# An antibody against a helical face of a Gordonia HNH endonuclease

Let's begin with the surface our binder covers. It is a largely helical face of an HNH endonuclease from Gordonia, where small glycines and alanines lie among larger hydrophobic side chains, several acidic residues and an arginine. The binder is an antibody Fv.

Here is the target: MTVRVHVDLDDLDELVRVLTGVVDDLPAITTDLGAALAEAGIAFGIDPAADVLRPRFADAGRMALDALGAVEAVMREHIMRVDAAGEWLRTADICAKPLAGTRGEGLSQ

And here is the starting design: VH: QVQLQQPGAELVKPGASVKLSCKASGYIFEFSPMNWVKQRPGQGLEWIGNIFPYYGRTHYNEKFKNKATLTVDTSSSTAYMQLSSLTSDDSAVYYCANIPTSGAYWGQGTLVTVSA VL: DIVMTQAAPSVPVTPGESVSISCRSSKSPPRRYRNYKLYWFLQRPGQSPQLLIYRASKRHSGVPDRFSGSGSGTAFTLRISRVEAEDVGVYYCLQHRRPLYTFGAGTKLELK

Computed backbone of the complex, before any changes:
């Protein structure tokens, strides 16, 4: 018994390309954020209040960069999994009989 | 204030490698990319590449990707560039530079001389 | 790849004259940048480059007001009014188009 997932493989490939384009912008965003945080850190000066604030500002900056890095890593992993699933479905579809429908679509797994 | 401290000179033999250092102060080192720039005597500035210290992420000018390797030690706020398989064409001044949106800060440069 | 073109390799000037130095980018800045990430540097003999202008038109602290930058898109100009002897050196433009940086070839300002 074969369970088939009905998906347009060309649409799946396009989704992978679009998501990859979005995730490829994240390094630029993290660079811009980092540079802004580094510049803002300079603005604290040298008085006693700055000695308290600067380490906490840096900690918050690390948390923000960690979060963006984690989003990038998760998105790239999920994109890879979707791309691999698409290749698996394409291979299975070549070997499987059609379930129903129009001739020539290649919908069967 | 931002300061980038580089050794003044390195004398090396052809075929060897050299590791240049750039010690940073006056900003949060790990948050901003460090750039490296080459200048041969009497010639212009060439961008080699940069490294974002927090992630260790590097980008290279295609011309230099088989010549230069960029690393950082965030605990000492120091960036490094290793140049491999040195030839006379590698004799140059090498700068490190921090180039944020609202500024640019340069080291004094390290003169690398590749000679017998 | 961005190519930054400074068409004049050198410009002879007389002290007191005004001069303009051109820099042209082969590609427009990315849409997500509202300010141009274009820099102008002066390098005097034996010295590190020093920042004159950032974001195409903003003068760096301590730079005399006779230096000004202008331009957008693909064409940028550094203007030096009332050139002084200390202004001699090589002027470089630098464009940041993430993740890459690209220098122009430089324009040497020489006193006659």
């Amino acid at each position: 018994m074969t369970v088939r997932v009905h998906v347009d493989l060309d649409d799946l490939d396009e989704l992978v390309r679009v998501l990859t384009g979005v995730v490829d912008d994240l390094p630029a965003i993290t660079t811009d954020l980092g540079a802004a945080l580094a510049e803002a850190g300079i603005a604290f000066g040298i008085d006693p209040a700055a000695d308290v604030l600067r380490p906490r500002f840096a900690d918050a900056g690390r948390m923000a960069l960690d979060a963006l890095g984690a989003v990038e890593a998760v998105m790239r992993e999920h994109i890879m999994r979707v791309d691999a699933a698409g290749e698996w479905l394409r291979t299975a579809d070549i070997c499987a009989k059609p379930l129903a429908g129009t001739r020539g679509e290649g919908l069967s797994q | 204030q931002v300061q980038l401290q580089q050794p003044g000179a390195e004398l090396v033999k052809p075929g060897a490698s050299v590791k240049l250092s750039c010690k940073a102060s006056g900003y949060i080192f790990e948050f901003s990319p460090m750039n490296w720039v080459k200048q041969r005597p009497g010639q212009g500035l060439e961008w080699i590449g940069n490294i974002f210290p927090y992630y260790g992420r590097t980008h290279y000018n295609e011309k230099f990707k088989n010549k230069a390797t960029l690393t950082v030690d965030t605990s000492s706020s120091t960036a490094y560039m290793q140049l491999s398989s040195l030839t006379s064409d590698d004799s140059a001044v090498y700068y490190c530079a921090n180039i944020p949106t609202s500024g640019a800060y340069w080291g004094q440069g390290t003169l690398v001389t590749v000679s017998a | 790849d961005i190519v930054m073109t400074q068409a004049a390799p050198s410009v002879p000037v007389t002290p007191g004259e005004s001069v303009s130095i051109s820099c042209r980018s082969s590609k427009s800045p990315p849409r997500r940048y509202r300010n141009y990430k274009l820099y102008w540097f002066l390098q005097r003999p034996g010295q590190s480059p020093q920042l004159l202008i950032y974001r195409a038109s903003k003068r760096h602290s301590g730079v005399p007001d006779r230096f000004s930058g202008s331009g957008s898109g693909t064409a940028f100009t550094l203007r030096i009014s009332r050139v002084e002897a200390e202004d001699v050196g090589v002027y470089y433009c630098l464009q940041h188009r993430r993740p890459l940086y690209t220098f122009g070839a430089g324009t040497k300002l020489e006193l006659k």

Every structure and binding outcome we discuss comes from computation, with nothing measured. Numbering runs sequentially along each chain, without an antibody scheme. Binder residues carry VH or VL, and residues without a chain label belong to the target.

At the outset, VH F31 in CDR-H1 nestles among G34, L37, A38, A58, G61, R62 and L65, with a backbone hydrogen bond to A35. Its neighbour VH E30 forms a salt bridge with R62. The aromatics of CDR-H2 cover T30, T31, L65 and D66, while VH P100 in CDR-H3 rests against E39. Basic VL side chains pair with D25 and D32.

## The VH loops around A35 and A38

Our first candidate, VH T101P + VL P99G, ranks higher than the start. The threonine only grazes E39, whereas the new proline lies against A35 and A36, and the VH G103 backbone gains a hydrogen bond to E39. VL G99, in CDR-L3, just brushes A28. A compact, nonpolar ring plausibly suits two alanines, but we cannot divide the credit between the substitutions. Both are carried forward.

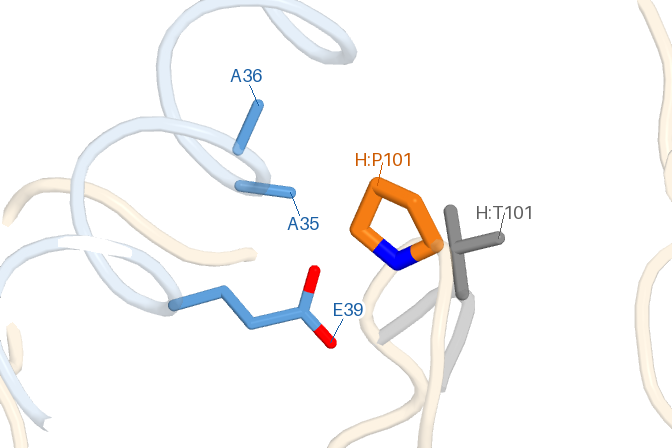
VH T101P is shown with A35, A36 and E39, with the old side chain gray, the new one orange and target residues blue. Throughout, dashed lines are the polar contacts of just the one model drawn; a bond that most other predictions lack is treated as absent in the text.

VH F31M + VH S32F ranks far lower than the best design so far. It trades the well-surrounded ring for a flexible chain, and puts a bulky ring where serine skims A35 and A38. No reliable bound structure emerges, so lost packing and crowding are only possible explanations.

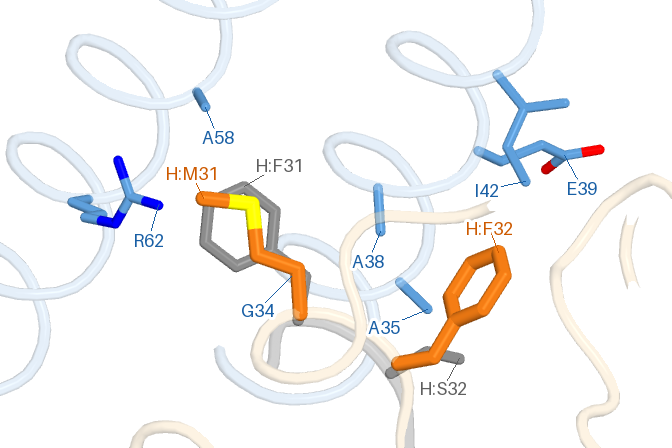
VH F31M + VH S32F is shown with nearby target residues, including G34, A35, A38 and R62.

Next, VH S102Y in CDR-H3 is predicted to be damaging. The serine's backbone hydrogen-bonds to E39; the tyrosine instead bonds to the backbone of A35 and A36 and leans on all three. Meanwhile, VH F31 loses its backbone bond to A35, and VH P100 loses contact with E39. The larger residue may win its contacts by unsettling its neighbours.

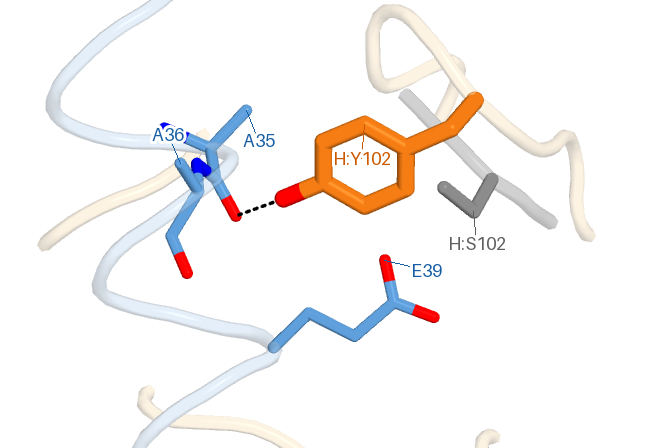
VH S102Y appears beside A35, A36 and E39.

With VH F31Q + VL R98Y, the design ranks far lower. A polar amide replaces the phenyl ring, and CDR-L3 gives up an arginine that by now pairs with D25. Either loss could matter, and the predicted complex is too uncertain to show what the new side chains do.

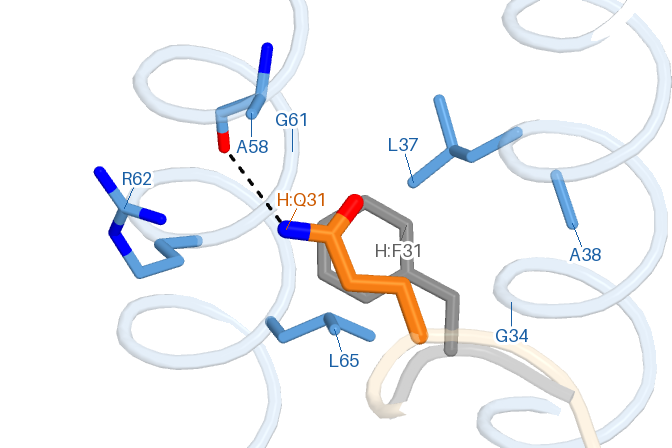
VH F31Q is shown among G34, L37, A38, A58, G61, R62 and L65.

VH G26M + VH F31L ranks lower. The methionine reaches I46, where glycine only approached I42. Leucine keeps the backbone bond to A35, but of the ring's packing partners it retains just G34 and G61. This suggests that being hydrophobic is not enough to fill the site, although the second substitution prevents a clean verdict.

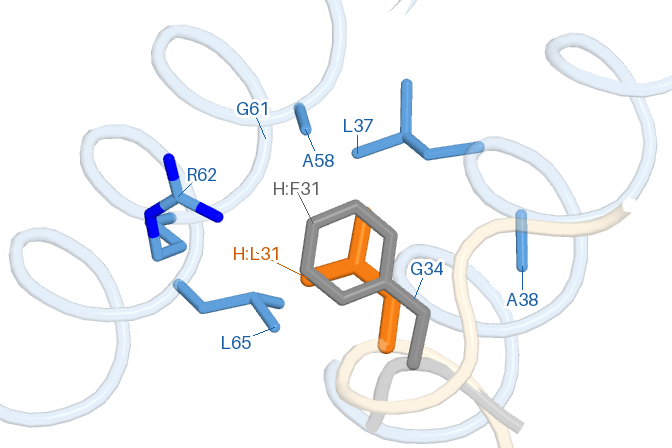
VH F31L is shown with surrounding target residues, including G34, L37, G61 and L65.

## Along the helix from T31 to E39

VH P100D is predicted to be severely damaging. The proline rests on E39, so aspartate would bring one negative charge close to another. Repulsion is a reasonable inference, though we have no trustworthy structure to check it against.

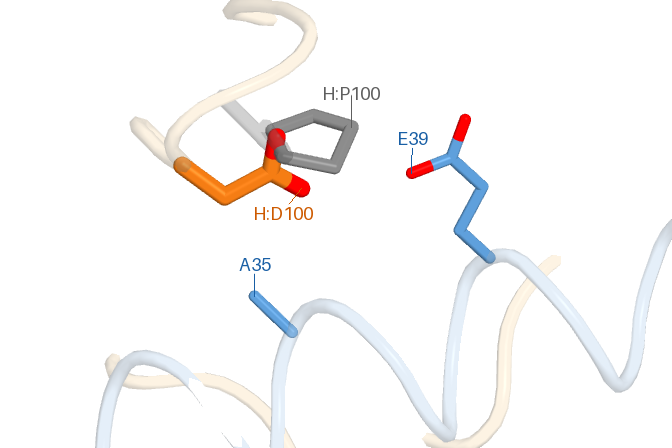
VH P100D appears with A35 and E39.

VH S102H is predicted to be tolerated, with about the same rank. Histidine preserves the backbone bond to E39 and adds packing and another hydrogen bond to that glutamate. The extra contacts bring no evident benefit, so serine stays.

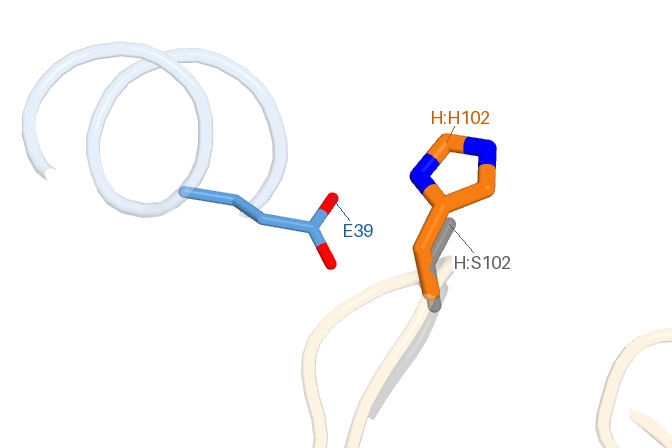
VH S102H is shown next to E39.

Over in CDR-H1, VH P33Q ranks about level with the best design so far. Glutamine lies against T31, just as proline does. Elsewhere, VH R57 gains a hydrogen bond to T30 while VH G103 loses its bond to E39. Such shifts may offset one another, and we keep the proline.

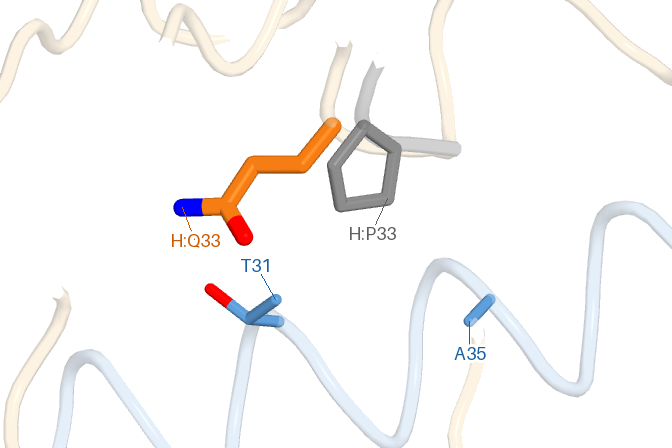
VH P33Q is shown beside T31 and A35.

Now take VH P100L, which is predicted to be advantageous. Leucine maintains the contact with E39 and extends to A35. Its neighbour VH P101 now touches E39 too, and VH I28 reaches A58. Recall the aspartate here: this position seems to prefer a nonpolar side chain that can cover an alanine and the carbon stem of a glutamate. We carry the leucine forward.

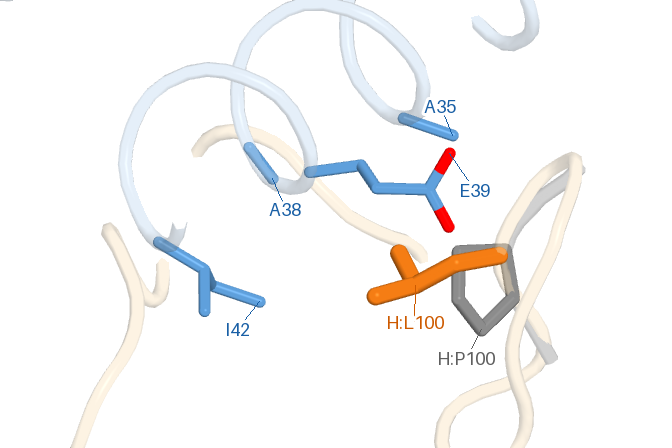
VH P100L appears with A35, A38, E39 and I42.

The candidate VH I28F + VH P101L ranks lower. In CDR-H1, phenylalanine keeps isoleucine's partners, F57 and A58, and adds A38, G41, F44 and R54. The leucine still covers A35 and A36 and also reaches D32. Yet VH F31 and VH Y54 lose their hydrogen bonds to the backbone of A35 and R62, respectively. Perhaps the added bulk shifts how the antibody sits, though either substitution could be responsible.

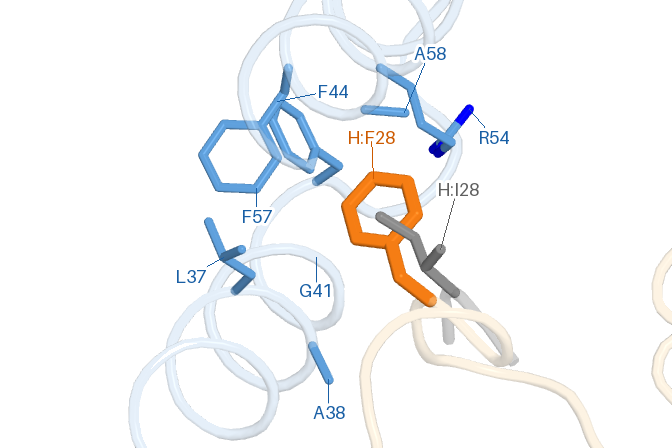
VH I28F is shown among target residues including A38, F44, R54, F57 and A58.

VH S102Y, now alongside VH L100, ranks far lower. In this setting serine makes both a backbone and a side-chain hydrogen bond to E39. Tyrosine keeps the first and replaces the second with packing, and VH Y55 loses a bond to the G69 backbone. Tyrosine thus fares poorly in both settings, but these modest changes do not explain the size of the drop.

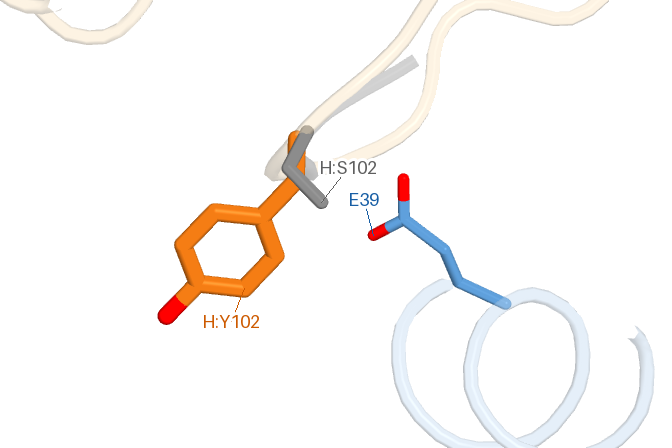
VH S102Y is shown against E39.

## The threonine pair and the acidic edge

In CDR-H2, VH F52W is predicted to be tolerated. Tryptophan retains the contacts with T31 and L65 and adds T30, while VH Y55 lets go of T30 and G69. The neighbouring aromatics appear to trade coverage without a net gain, so phenylalanine remains.

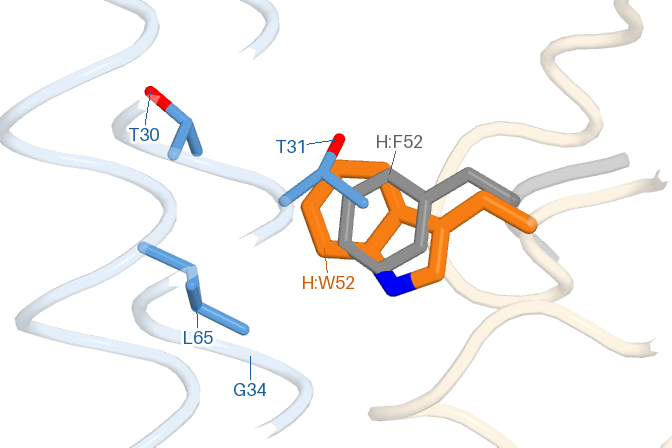
VH F52W appears with T30, T31, G34 and L65.

Moving to CDR-L1, VL R32Y ranks about the same as the best design so far. The arginine's salt bridge with D25 disappears, and tyrosine makes only glancing contact with the target's D32. That bridge may contribute little.

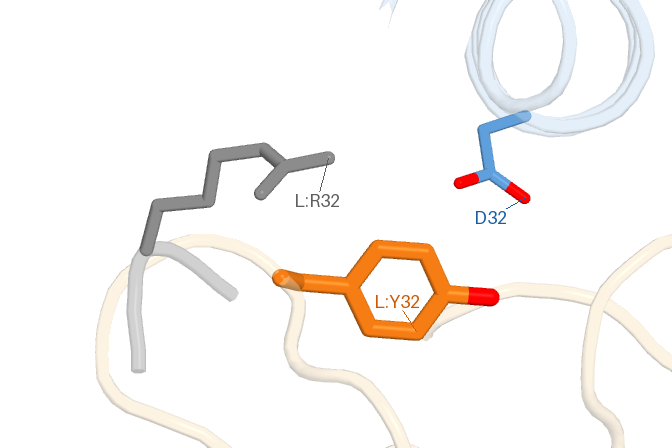
VL R32Y is shown near the target's D32, with the old binder overlaid on the new pose.

VL R32H is predicted to be tolerated as well. Histidine gives up the D25 bridge and finds no lasting partner, which suggests that this position needs no replacement contact.

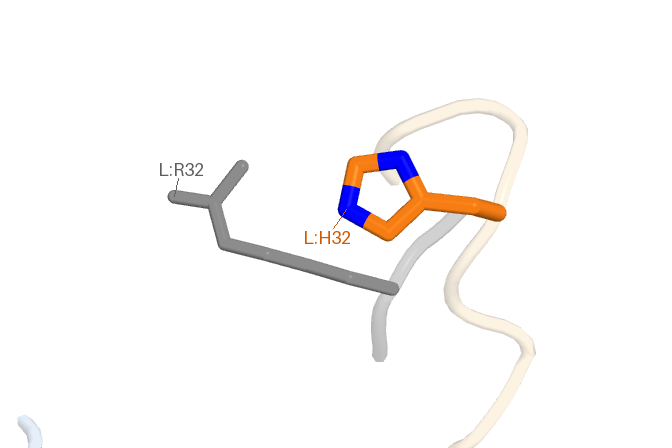
VL R32H is shown with the old binder overlaid on the new pose and no target residue near enough to draw.

VL R32K leaves the rank essentially unchanged. Lysine keeps the positive charge but does not hold on to D25. Exposed salt bridges often add little because water competes for both partners, and that may apply here. None of these three substitutions is carried forward.

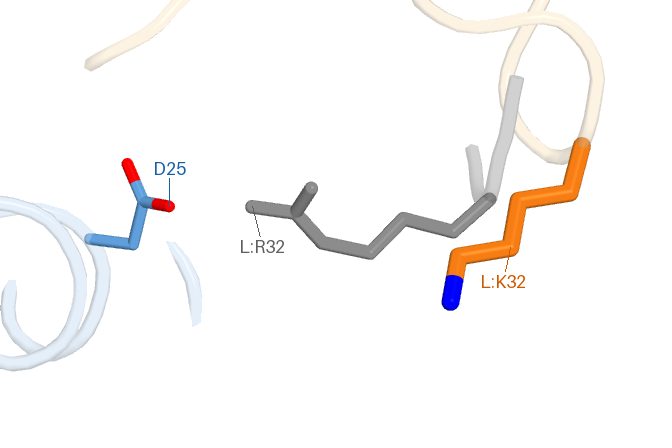
VL R32K appears with D25.

## The small residues from A28 to A38

VH P101L on its own is predicted to be damaging. Like proline, leucine covers A35 and A36, but it exchanges packing against E39 for a backbone hydrogen bond. As in the earlier pair containing this substitution, VH F31 loses its bond to A35. Proline's rigidity may help CDR-H3 fit without disturbing CDR-H1.

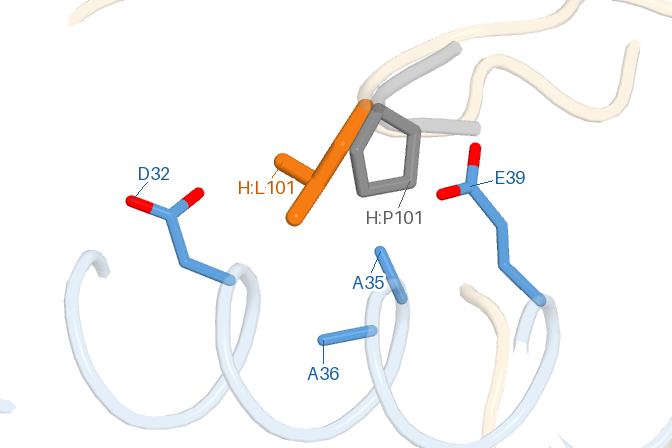
VH P101L is shown with the target's D32, A35, A36 and E39.

VH S32A + VL G99S ranks higher, and both substitutions are kept. The alanine lightly touches G34 and A38, much as serine did A35 and A38. VL S99 brushes A28 and T31, where glycine had no stable contact. Nearby, VH P33 gains packing with A35 and VH F52 with T30, although VH Y55 loses its bond to G69. The benefit may come from subtly reseating the loops, but the direct contacts do not explain it, and neither substitution is isolated.

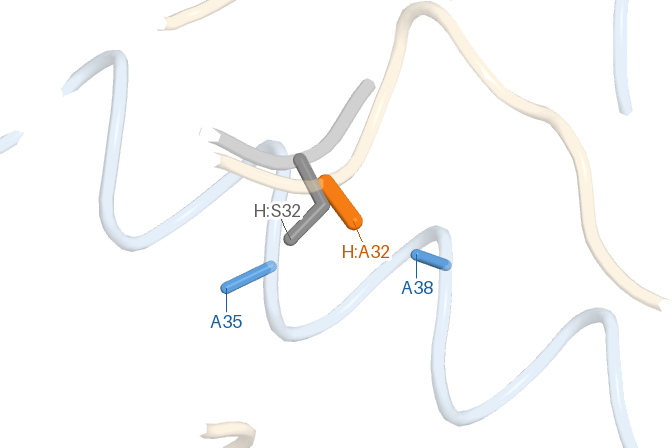
VH S32A is shown beside A35 and A38.

## The interface as a whole

That candidate is the best overall, and it ranks far higher than the start. It carries VH S32A + VH P100L + VH T101P + VL P99S, the last reached by way of glycine.

Here is its sequence: VH: QVQLQQPGAELVKPGASVKLSCKASGYIFEFAPMNWVKQRPGQGLEWIGNIFPYYGRTHYNEKFKNKATLTVDTSSSTAYMQLSSLTSDDSAVYYCANILPSGAYWGQGTLVTVSA VL: DIVMTQAAPSVPVTPGESVSISCRSSKSPPRRYRNYKLYWFLQRPGQSPQLLIYRASKRHSGVPDRFSGSGSGTAFTLRISRVEAEDVGVYYCLQHRRSLYTFGAGTKLELK

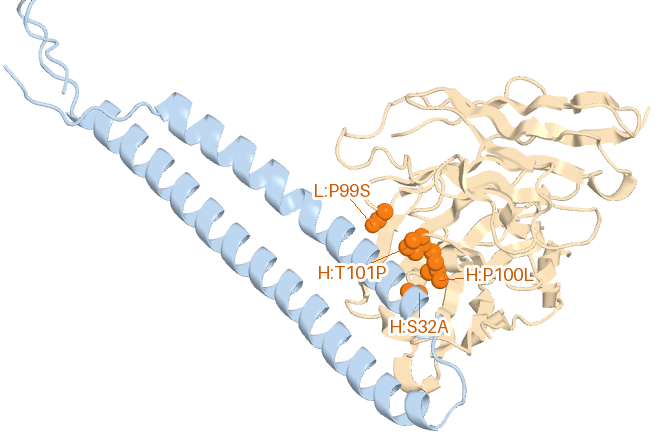
The final complex shows the target in pale blue and the binder in pale orange, with side chains that differ from the start as orange spheres.

So what does this target want? The predictions favor phenylalanine at VH 31, spanning the surface around G34 and G61, with a small neighbour at VH 32. Every candidate replacing that ring ranks lower, though each carries a second substitution. In CDR-H3, they favor leucine at VH 100 and proline at VH 101 over the A35, A36 and E39 patch, followed by serine and glycine that hydrogen-bond to E39.

Around this core, the modelled interface uses aromatics at VH 52, 54 and 55. It also pairs VH E30 with R62, VH R57 with E72, VL K37 with D32 and VL R98 with D25, although none of those bridges is tested alone. There is room for variation at VL 32, and for glutamine at VH 33, tryptophan at VH 52 or histidine at VH 102.

The predictions argue against aspartate at VH 100, leucine at VH 101 and tyrosine at VH 102. More broadly, they favor a close fit along the helix over added bulk that gains contacts at the expense of the backbone bond between VH F31 and A35.